Biochemist: The target is the addiction module toxin RelE from Bacteroidales, and the starting binder is a nanobody.
Target sequence: MSKKVKIEPVRSSESASLYTIIFEDGDMSEFAKFLNRFKDNGKLQRDYQLILYALQKILENGVQERYFRPEGKYADRVCALPIDSGKLRLYCLRISDKILILGNGGIKQTKTYNENQELNGYVMDLQKFDALLKAAEKEGSIIVEETVLNGITDKTFEL
Starting nanobody: EVQLVESGGGVVQPGGSLRLSCAASGSTFRRSIMAWYRQAPGKQRELVALILPLGLSDSADSVKGRFTISRVNAKDTVYLQMNSLRPEDTALYYCYMFDFSNSNYGDYWGQGTLVTVSS

Folding the sequences together gives this model.
């Protein structure tokens, strides 16, 4: 089933802009779903705070490669936060040194098959979206300019 | 509505100390990253220190060891203890609050409090 997705701004600074994706039939963006799921999880609060800390460092210093785990294949821009050891992962697309698109995430070191499928699904959704985004960049309908993704207003991607 | 009110700025001699306070109104303080920024004349605003809801903190290299950020969640207040002040610390100091857990990802700034370090 194809899913329609849009890019939504999260937060910008002089050094970086954070975006996320939202499925048109959903009430919350993928990053908002992640936040809502983990913000009150007492056992994962340290791990959750490390992700928030990494995002603040990115806003201050730019989208530096050293903040991320290399999770994707050579040909895609998928990566994960945080670089620190821990149980929680947030999947992202590192578009440039100044633009990051936040996806969803969850517990990485689970034993359950269903939780592993959930994480694989988040990665696959970002990989499919990244391919469409690269095509849009090549054709000029999305333009990466410093800390801004131009062309995202009313732009919909069919996954 | 969130409002941030800074206090504690003033004129102090080099080597002196000041403690800045920032009182937040509204219900989001305990979930928020709190920070102090400063802006000296002719310079860009820069991060001085930040503190997460559970107390993990960090500070800029230029103030590390001299400035300490803290928070008291029961009082909705964040503090900046500034010791061993230098003339280059002269700036307008801003309280900052950001809540990633808010669906609109809002951030909030105070009006600023002036710190002047001179003999």
């Amino acid at each position: 089933m194809s899913k329609k997705v849009k890019i939504e701004p999260v937060r910008s600074s002089e050094s970086a802009s954070l975006y996320t994706i939202i499925f048109e039939d959903g009430d919350m963006s993928e990053f908002a779903k992640f936040l809502n799921r983990f913000k009150d999880n007492g056992k994962l609060q340290r791990d959750y705070q490390l992700i928030l800390y990494a995002l603040q460092k990115i806003l201050e210093n730019g989208v530096q490669e050293r903040y991320f785990r290399p999770e994707g294949k050579y040909a895609d821009r998928v990566c994960a936060l945080p670089i620190d050891s821990g149980k929680l992962r947030l999947y992202c697309l590192r578009i440039s040194d100044k633009i990051l698109i936040l996806g969803n995430g969850g517990i990485k070191q689970t034993k359950t098959y269903n939780e592993n499928q959930e994480l694989n699904g988040y990665v696959m959704d970002l990989q499919k979206f990244d391919a469409l985004l690269k095509a849009a960049e090549k054709e000029g309908s999305i333009i990466v300019e410093e800390t801004v993704l131009n062309g995202i207003t009313d732009k919909t991607f069919e996954l | 509505e969130v409002q941030l009110v800074e206090s504690g700025g003033g004129v102090v001699q080099p080597g002196g100390s000041l403690r800045l306070s920032c009182a937040a109104s509204g219900s989001t303080f305990r979930r928020s990253i709190m920070a102090w920024y400063r802006q000296a004349p002719g310079k860009q605003r820069e991060l001085v220190a930040l503190i997460l809801p559970l107390g993990l903190s960090d500070s800029a290299d230029s103030v590390k060891g001299r400035f300490t950020i803290s928070r008291v969640n029961a009082k909705d207040t964040v503090y900046l203890q500034m010791n061993s002040l230098r003339p280059e610390d002269t700036a307008l100091y801003y309280c900052y609050m950001f809540d990633f857990s808010n669906s609109n990802y809002g951030d909030y700034w105070g009006q600023g409090t002036l710190v002047t370090v001179s003999s």
Residues are numbered sequentially along each chain as shown. Every structure and every effect we discuss is computed, with a structure prediction model's view of the interface as the basis, and nothing here is measured. The first round puts arginine in place of Asp107, in CDR3. Can you explain how that changes binding to the target?

Structural biologist: It is predicted to erode binding, so the starting design stays the current lead. The contacts can't tell us why, because neither version settles into a pose the model trusts. The change does reverse the side chain's charge, from negative to positive, but whether that matters at the interface can't be read from this round.

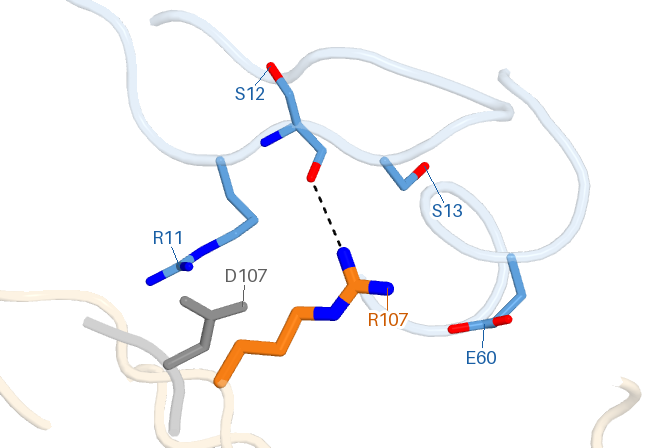
Arginine in place of Asp107, in orange over the old side chain in gray, with the target's Arg11, Ser12, Ser13 and Glu60 in blue. Here and below, any dashes link polar atoms that lie close in one sampled model; the text counts only contacts that most of the models share.

Biochemist: The next round makes three changes to the starting design: methionine in place of Leu52 and alanine in place of Pro53, both in CDR2, and tryptophan in place of Phe100 in CDR3. Is this variant predicted to bind the target more strongly?

Structural biologist: Yes, it appears to bind far more strongly, and it becomes the current lead. There is now a pose to read. Trp100 lies against the target's Arg11, Leu18, Phe31, Leu52, Leu55, Gln56 and Leu59, and hydrogen-bonds to Gln56. Met52 rests on the target's Leu52 and Tyr53, while Ala53 only just reaches Gln49. A large aromatic side chain plausibly suits so greasy a surface, but the three changes came together, so none can take the credit yet.

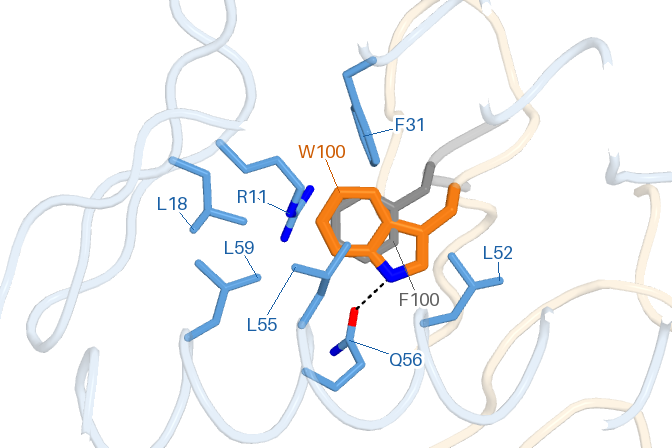
Tryptophan in place of Phe100, with the target's Arg11, Leu18, Phe31, Leu52, Leu55, Gln56 and Leu59.

Biochemist: Now glutamine in place of Trp100 in that lead. Would you be so kind as to tell me whether it binds the target more tightly or more loosely than the current lead?

Structural biologist: Far more loosely, according to the prediction, so Trp100 stays. The broad contact with the target's leucines and Phe31 goes, along with the hydrogen bond to Gln56, and the model no longer finds a pose it trusts. Glutamine is polar and has no aromatic ring, which probably leaves it a poor match for those greasy neighbors. As the only change, it shows how much the predicted binding depends on this tryptophan.

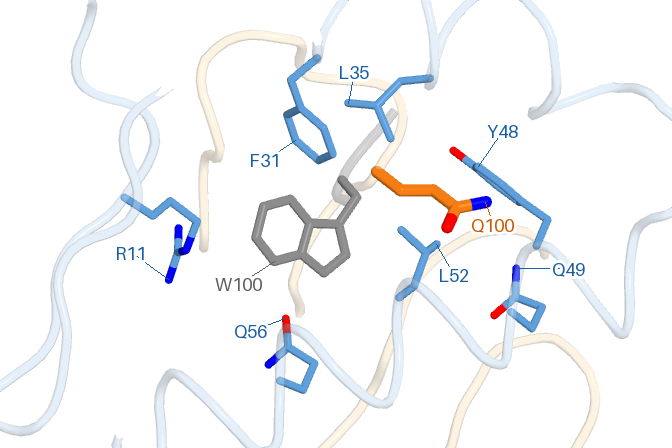
Glutamine in place of Trp100, laid onto the earlier design's pose, with the target's Arg11, Phe31, Leu35, Tyr48, Gln49, Leu52 and Gln56.

Biochemist: Next, threonine in place of Ser57, in CDR2. Does this variant lose affinity for the target?

Structural biologist: No, affinity is predicted to be preserved, at about the same level. The change is not carried forward. Ser57 sits at the edge of the target's Tyr53 with very little contact, and Thr57 does the same. The two side chains are both small and carry a hydroxyl, so a similar result is unsurprising.

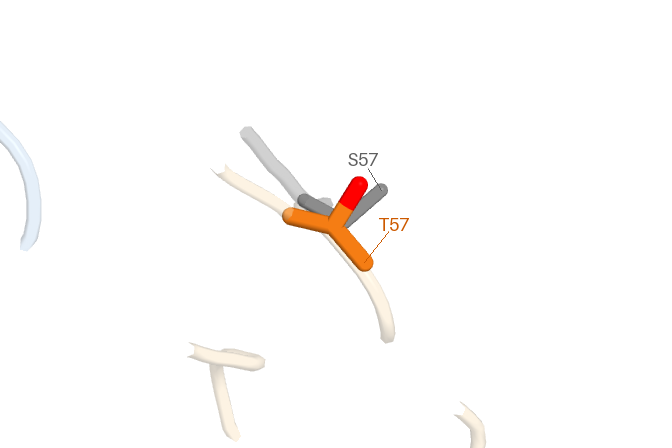
Threonine in place of Ser57, with no target residue close enough to be drawn.

Biochemist: Staying in CDR2, the next change is arginine in place of Leu54. How's binding affected?

Structural biologist: It isn't, really; the prediction is about level, and the current lead keeps Leu54. The leucine lies against the target's Gln45 and Gln49, and the arginine keeps only the Gln49 contact. Both neighbors are polar, which may be why a long, charged side chain is tolerated here as well as a greasy one.

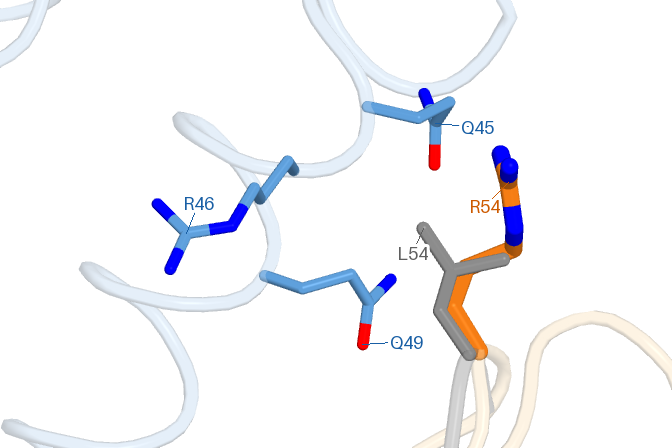
Arginine in place of Leu54, with the target's Gln45, Arg46 and Gln49.

Biochemist: The next round has three changes: valine in place of Ile33 in CDR1, leucine in place of Met52 in CDR2, and phenylalanine in place of Trp100 in CDR3. Is binding better after these, or not?

Structural biologist: Not better; it is predicted to be far worse, and the current lead stands. In the lead, Ile33 touches the target's Gln56, Met52 covers Leu52 and Tyr53, and Trp100 makes its broad contact. In the variant, none of these can be placed with confidence. Phenylalanine is aromatic but smaller than tryptophan and can't form a side-chain hydrogen bond, which may contribute. The round doesn't separate the three changes.

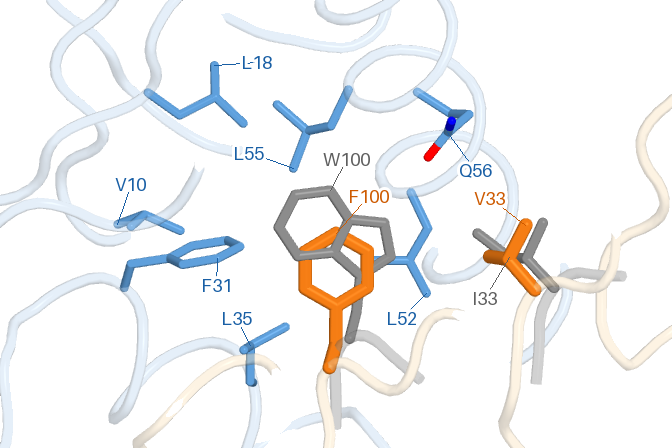
Phenylalanine in place of Trp100 and valine in place of Ile33, with the target's Val10, Leu18, Phe31, Leu35, Leu52, Leu55 and Gln56.

Biochemist: Another triple: histidine in place of Leu54 and glycine in place of Asp58, both in CDR2, plus glutamate in place of Tyr105 in CDR3. Explain how this changes binding to the target?

Structural biologist: It leaves predicted binding about as it was, and the lead is unchanged. Yet the contacts do move. His54 swaps the target's Gln45 for Arg46 and keeps Gln49. Gly58 gives up a salt bridge with Lys57 and a hydrogen bond to Tyr53, as expected of a residue with no side chain to offer. Glu105 loses the tyrosine's contact with Val10 and Phe31. Either these contacts count for little or the effects offset one another; the round can't say which.

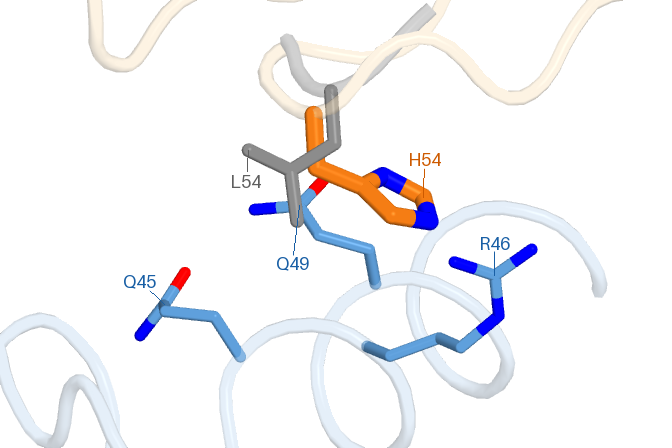
Histidine in place of Leu54, with the target's Gln45, Arg46 and Gln49.

Biochemist: Two changes next: asparagine in place of Ser57 in CDR2, and leucine in place of Tyr105 in CDR3. Is this variant predicted to bind the target more strongly?

Structural biologist: Yes, it appears to bind more strongly, and both changes enter the current lead. The contacts don't explain the gain. Asn57 still only brushes the target's Tyr53, Leu105 has no steady contact where Tyr105 met Val10 and Phe31, and the nearby Asp58 loses its hydrogen bond to Tyr53. Nor can the credit be divided between the two.

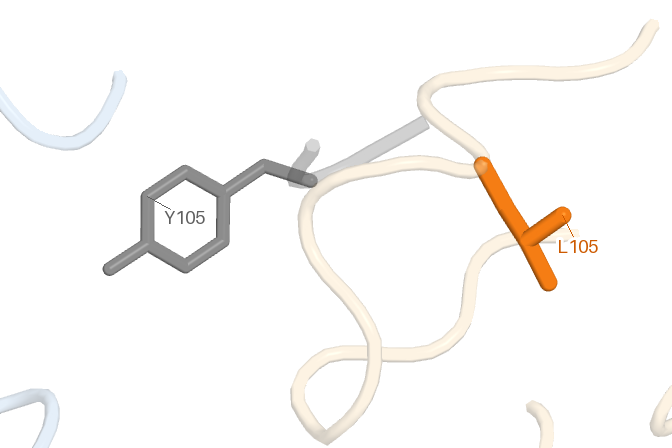
Leucine in place of Tyr105, with the old binder laid onto the new pose and no target residue close enough to be drawn.

Biochemist: Now leucine in place of Met52, by itself. Would you be so kind as to tell me whether it binds more tightly or more loosely than the current lead?

Structural biologist: More loosely, by the prediction, so Met52 stays. Methionine rests on the target's Leu52 and Tyr53; leucine keeps Tyr53 but exchanges Leu52 for the polar Gln49. Losing that greasy partner is a likely reason. Two hydrogen bonds appear elsewhere, from the binder's Tyr37 to Glu60 and from Asp58 to Tyr53, without rescuing the result.

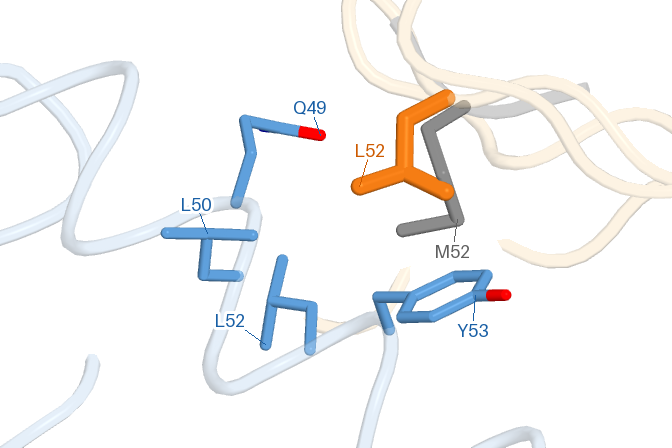
Leucine in place of Met52, with the target's Gln49, Leu50, Leu52 and Tyr53.

Biochemist: Back to CDR3, with alanine in place of Trp100. Does the variant lose affinity for the target?

Structural biologist: Yes, a large loss is predicted, and the lead is unchanged. Ala100 touches only the target's Leu35, and the whole pose shifts. Ile33 moves from Gln56 to Leu52 and Tyr53, Met52 comes off Leu52, and the framework's Leu47 leaves Glu60. Alanine is probably just too small to fill the tryptophan's place.

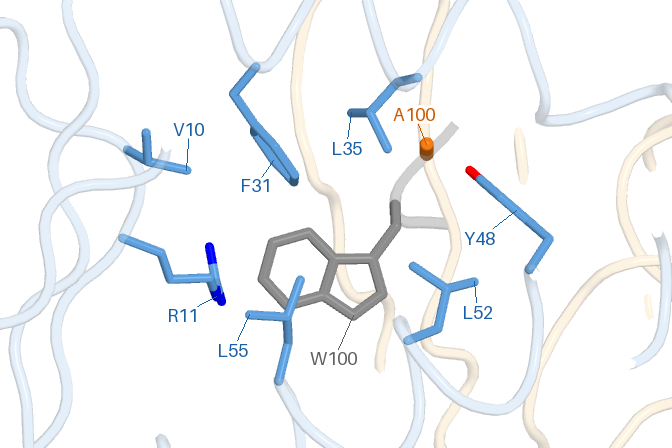
Alanine in place of Trp100, with the target's Val10, Arg11, Phe31, Leu35, Tyr48, Leu52 and Leu55.

Biochemist: Next, phenylalanine in place of Leu50, in CDR2. How's binding affected?

Structural biologist: Positively, in the prediction, and Phe50 joins the current lead. Leu50 lies against the target's Tyr53 alone, whereas Phe50 also reaches Gln56 and Lys57. The larger, aromatic side chain likely helps by covering more of the surface. This is a single change, so the predicted gain belongs to it.

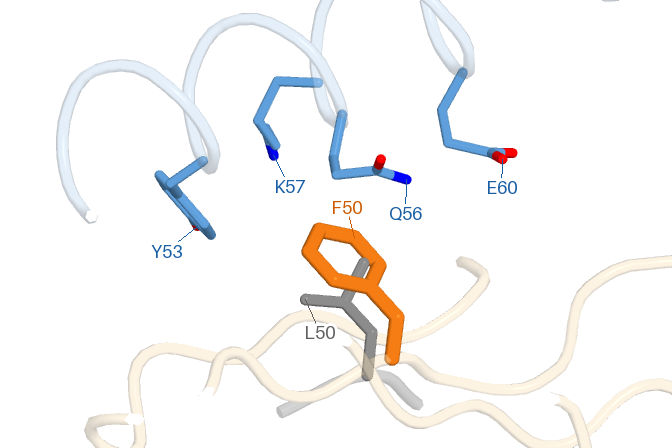
Phenylalanine in place of Leu50, with the target's Tyr53, Gln56, Lys57 and Glu60.

Biochemist: The next round pairs phenylalanine in place of Leu54 in CDR2 with threonine in place of Asp107 in CDR3. Is binding better, or not?

Structural biologist: Not better; it is predicted to be far worse, and neither change is kept. Asp107 forms a salt bridge with the target's Arg11, which uncharged threonine can't do. Phe54 keeps Gln49 but loses Gln45, and Trp100 loses its hydrogen bond to Gln56. The missing salt bridge may well matter, though the two changes can't be told apart here.

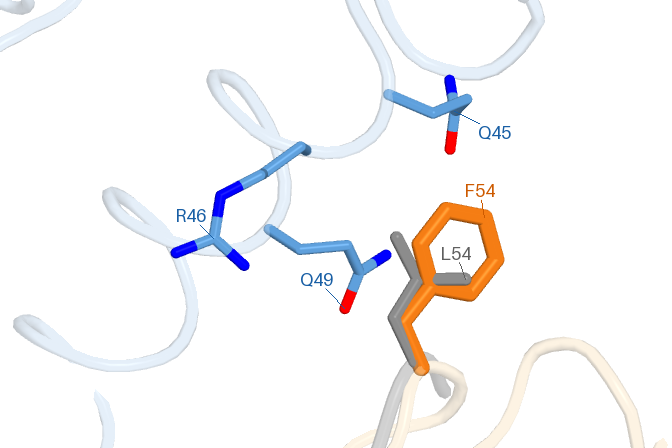
Phenylalanine in place of Leu54, with the target's Gln45, Arg46 and Gln49.

Biochemist: Now threonine in place of Asn57, in CDR2. Explain how that changes binding?

Structural biologist: It leaves predicted binding about as it is, so the lead keeps Asn57. The asparagine only grazes the target's Tyr53. With threonine, the residue's backbone forms a hydrogen bond to Tyr53, but the prediction doesn't improve. The side chain itself seems to matter little here.

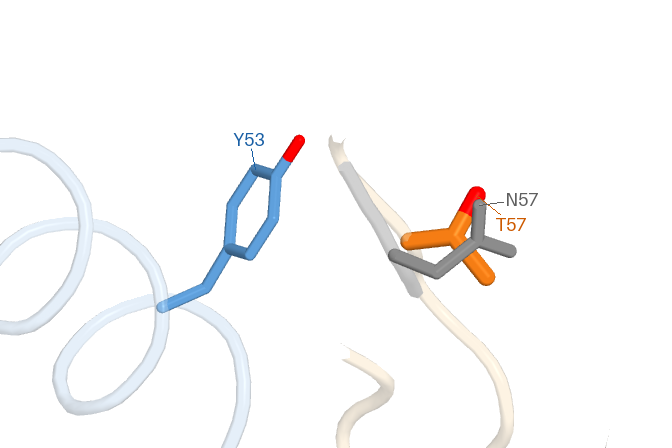
Threonine in place of Asn57, with the target's Tyr53.

Biochemist: Two changes again: alanine in place of Arg31 in CDR1, and aspartate in place of Phe50 in CDR2. Is this variant predicted to bind more strongly?

Structural biologist: No, it appears to bind far more weakly, and the current lead stands. Asp50 does gain a salt bridge with the target's Lys57 and a hydrogen bond to Tyr53, but it loses the contact with Gln56, and Asp58 loses its own salt bridge with Lys57. The new charge pair thus seems to replace an old one, at the cost of an aromatic ring. Met52 also leaves Leu52 for Gln49, and Trp100 loses Arg11. Arg31 had only light contact with Asp40 and Gln49, but its share in the loss isn't isolated.

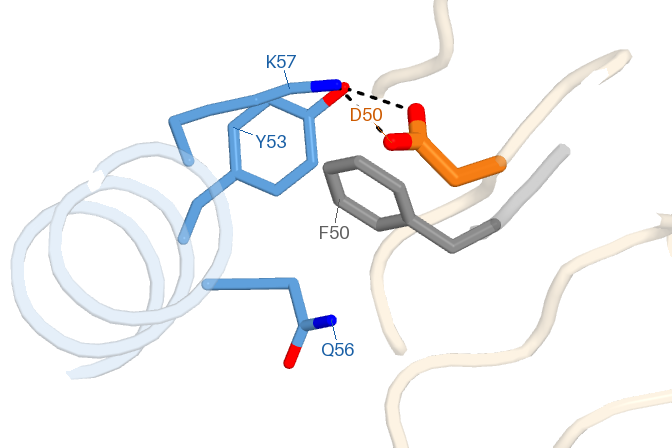
Aspartate in place of Phe50, with the target's Tyr53, Gln56 and Lys57.

Biochemist: Next, serine in place of Leu56 together with asparagine in place of Asp58, both in CDR2. Would you be so kind as to say whether this binds more tightly or more loosely than the current lead?

Structural biologist: More loosely, the prediction says, so both original residues stay. Leu56 covers the target's Leu50 and Tyr53, and the small, polar serine keeps only Tyr53. Asn58 replaces the salt bridge to Lys57 with hydrogen bonds to Lys57 and Glu60. Lost greasy contact and lost charge pairing are both plausible causes, and the round doesn't choose between them.

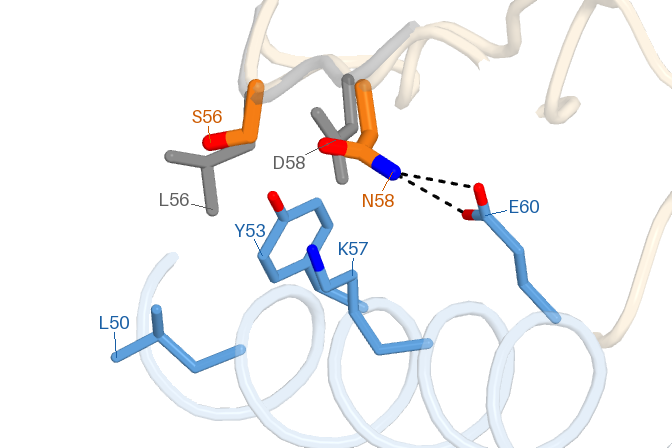
Asparagine in place of Asp58 and serine in place of Leu56, with the target's Leu50, Tyr53, Lys57 and Glu60.

Biochemist: What about tryptophan in place of Phe50, in CDR2? Does the variant lose affinity?

Structural biologist: Yes, some affinity is predicted to be lost, and Phe50 stays. The contacts don't show why: Trp50 keeps the target's Tyr53, Gln56 and Lys57 and even adds a hydrogen bond to Glu60. The extra bulk may fit less well, but that is only a guess.

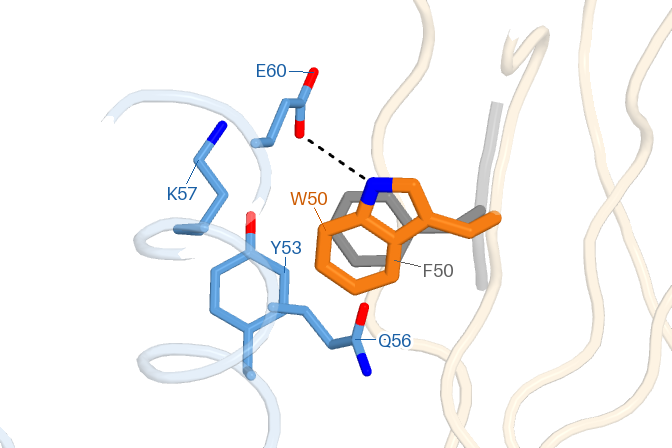
Tryptophan in place of Phe50, with the target's Tyr53, Gln56, Lys57 and Glu60.

Biochemist: And phenylalanine in place of Leu54 in CDR2, with methionine in place of Phe98 in CDR3. How's binding affected?

Structural biologist: Negatively, and by a wide margin in the prediction, so the lead is unchanged. The changed residues keep their neighbors: Phe54 touches the target's Gln45 and Gln49 and adds Arg46, and Met98 still lies on Arg11. What goes is Trp100's contact with Gln56, hydrogen bond included. A bulkier residue 54 might disturb the tryptophan indirectly, but Met98 could equally be responsible.

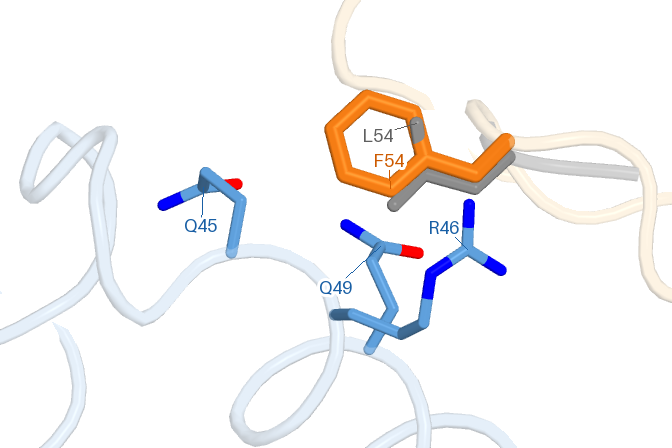
Phenylalanine in place of Leu54, with the target's Gln45, Arg46 and Gln49.

Biochemist: That completes the rounds. Which design is the overall best?

Structural biologist: The one that gained Phe50. It also carries Met52, Ala53, Asn57, Trp100 and Leu105, and it is predicted to bind far better than the starting design, with a pose the model is confident in.
Final nanobody: EVQLVESGGGVVQPGGSLRLSCAASGSTFRRSIMAWYRQAPGKQRELVAFIMALGLNDSADSVKGRFTISRVNAKDTVYLQMNSLRPEDTALYYCYMFDWSNSNLGDYWGQGTLVTVSS

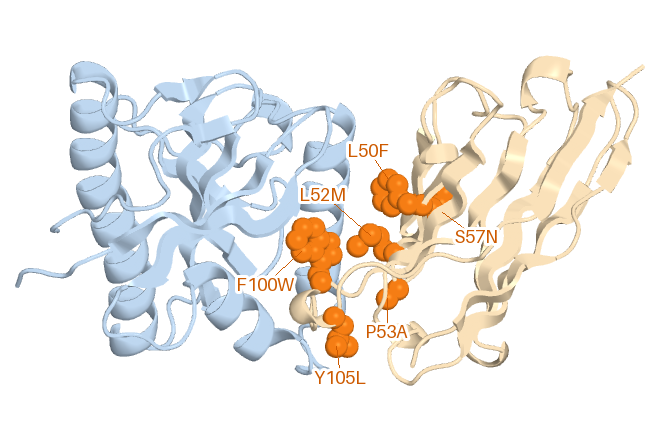
The whole final complex, with the target in pale blue, the binder in pale orange, and the side chains that differ from the start as orange spheres.

Biochemist: So what does this target want from a binder?

Structural biologist: Above all, the predictions favor tryptophan at 100, set among the target's Phe31, Leu18, Leu52, Leu55 and Leu59 and hydrogen-bonded to Gln56. Glutamine and alanine there are each predicted to be far worse on their own, and phenylalanine fared no better in company.

In CDR2, they favor methionine over leucine at 52, against the target's Leu52 and Tyr53, and phenylalanine at 50, against Tyr53, Gln56 and Lys57. At 50, leucine seems too small, tryptophan is no improvement, and aspartate looks poor, though it was tested only alongside the loss of Arg31.

Negative charge appears useful at 107, facing the target's Arg11. Arginine there is predicted to be worse, though without a trusted pose, and threonine was tried only with another change. Keeping Leu56 and Asp58 is the cautious choice, since replacing both is predicted to hurt; still, glycine at 58 was tolerated within a triple change.

Position 54 accepts arginine, and histidine passed in company, but phenylalanine was in two variants that fell far behind, so it is best avoided until tested alone. Position 57 looks permissive. In short, the predictions favor greasy and aromatic side chains at the center and an acid near Arg11, and they warn against trading central greasy contact for polarity or a new charge.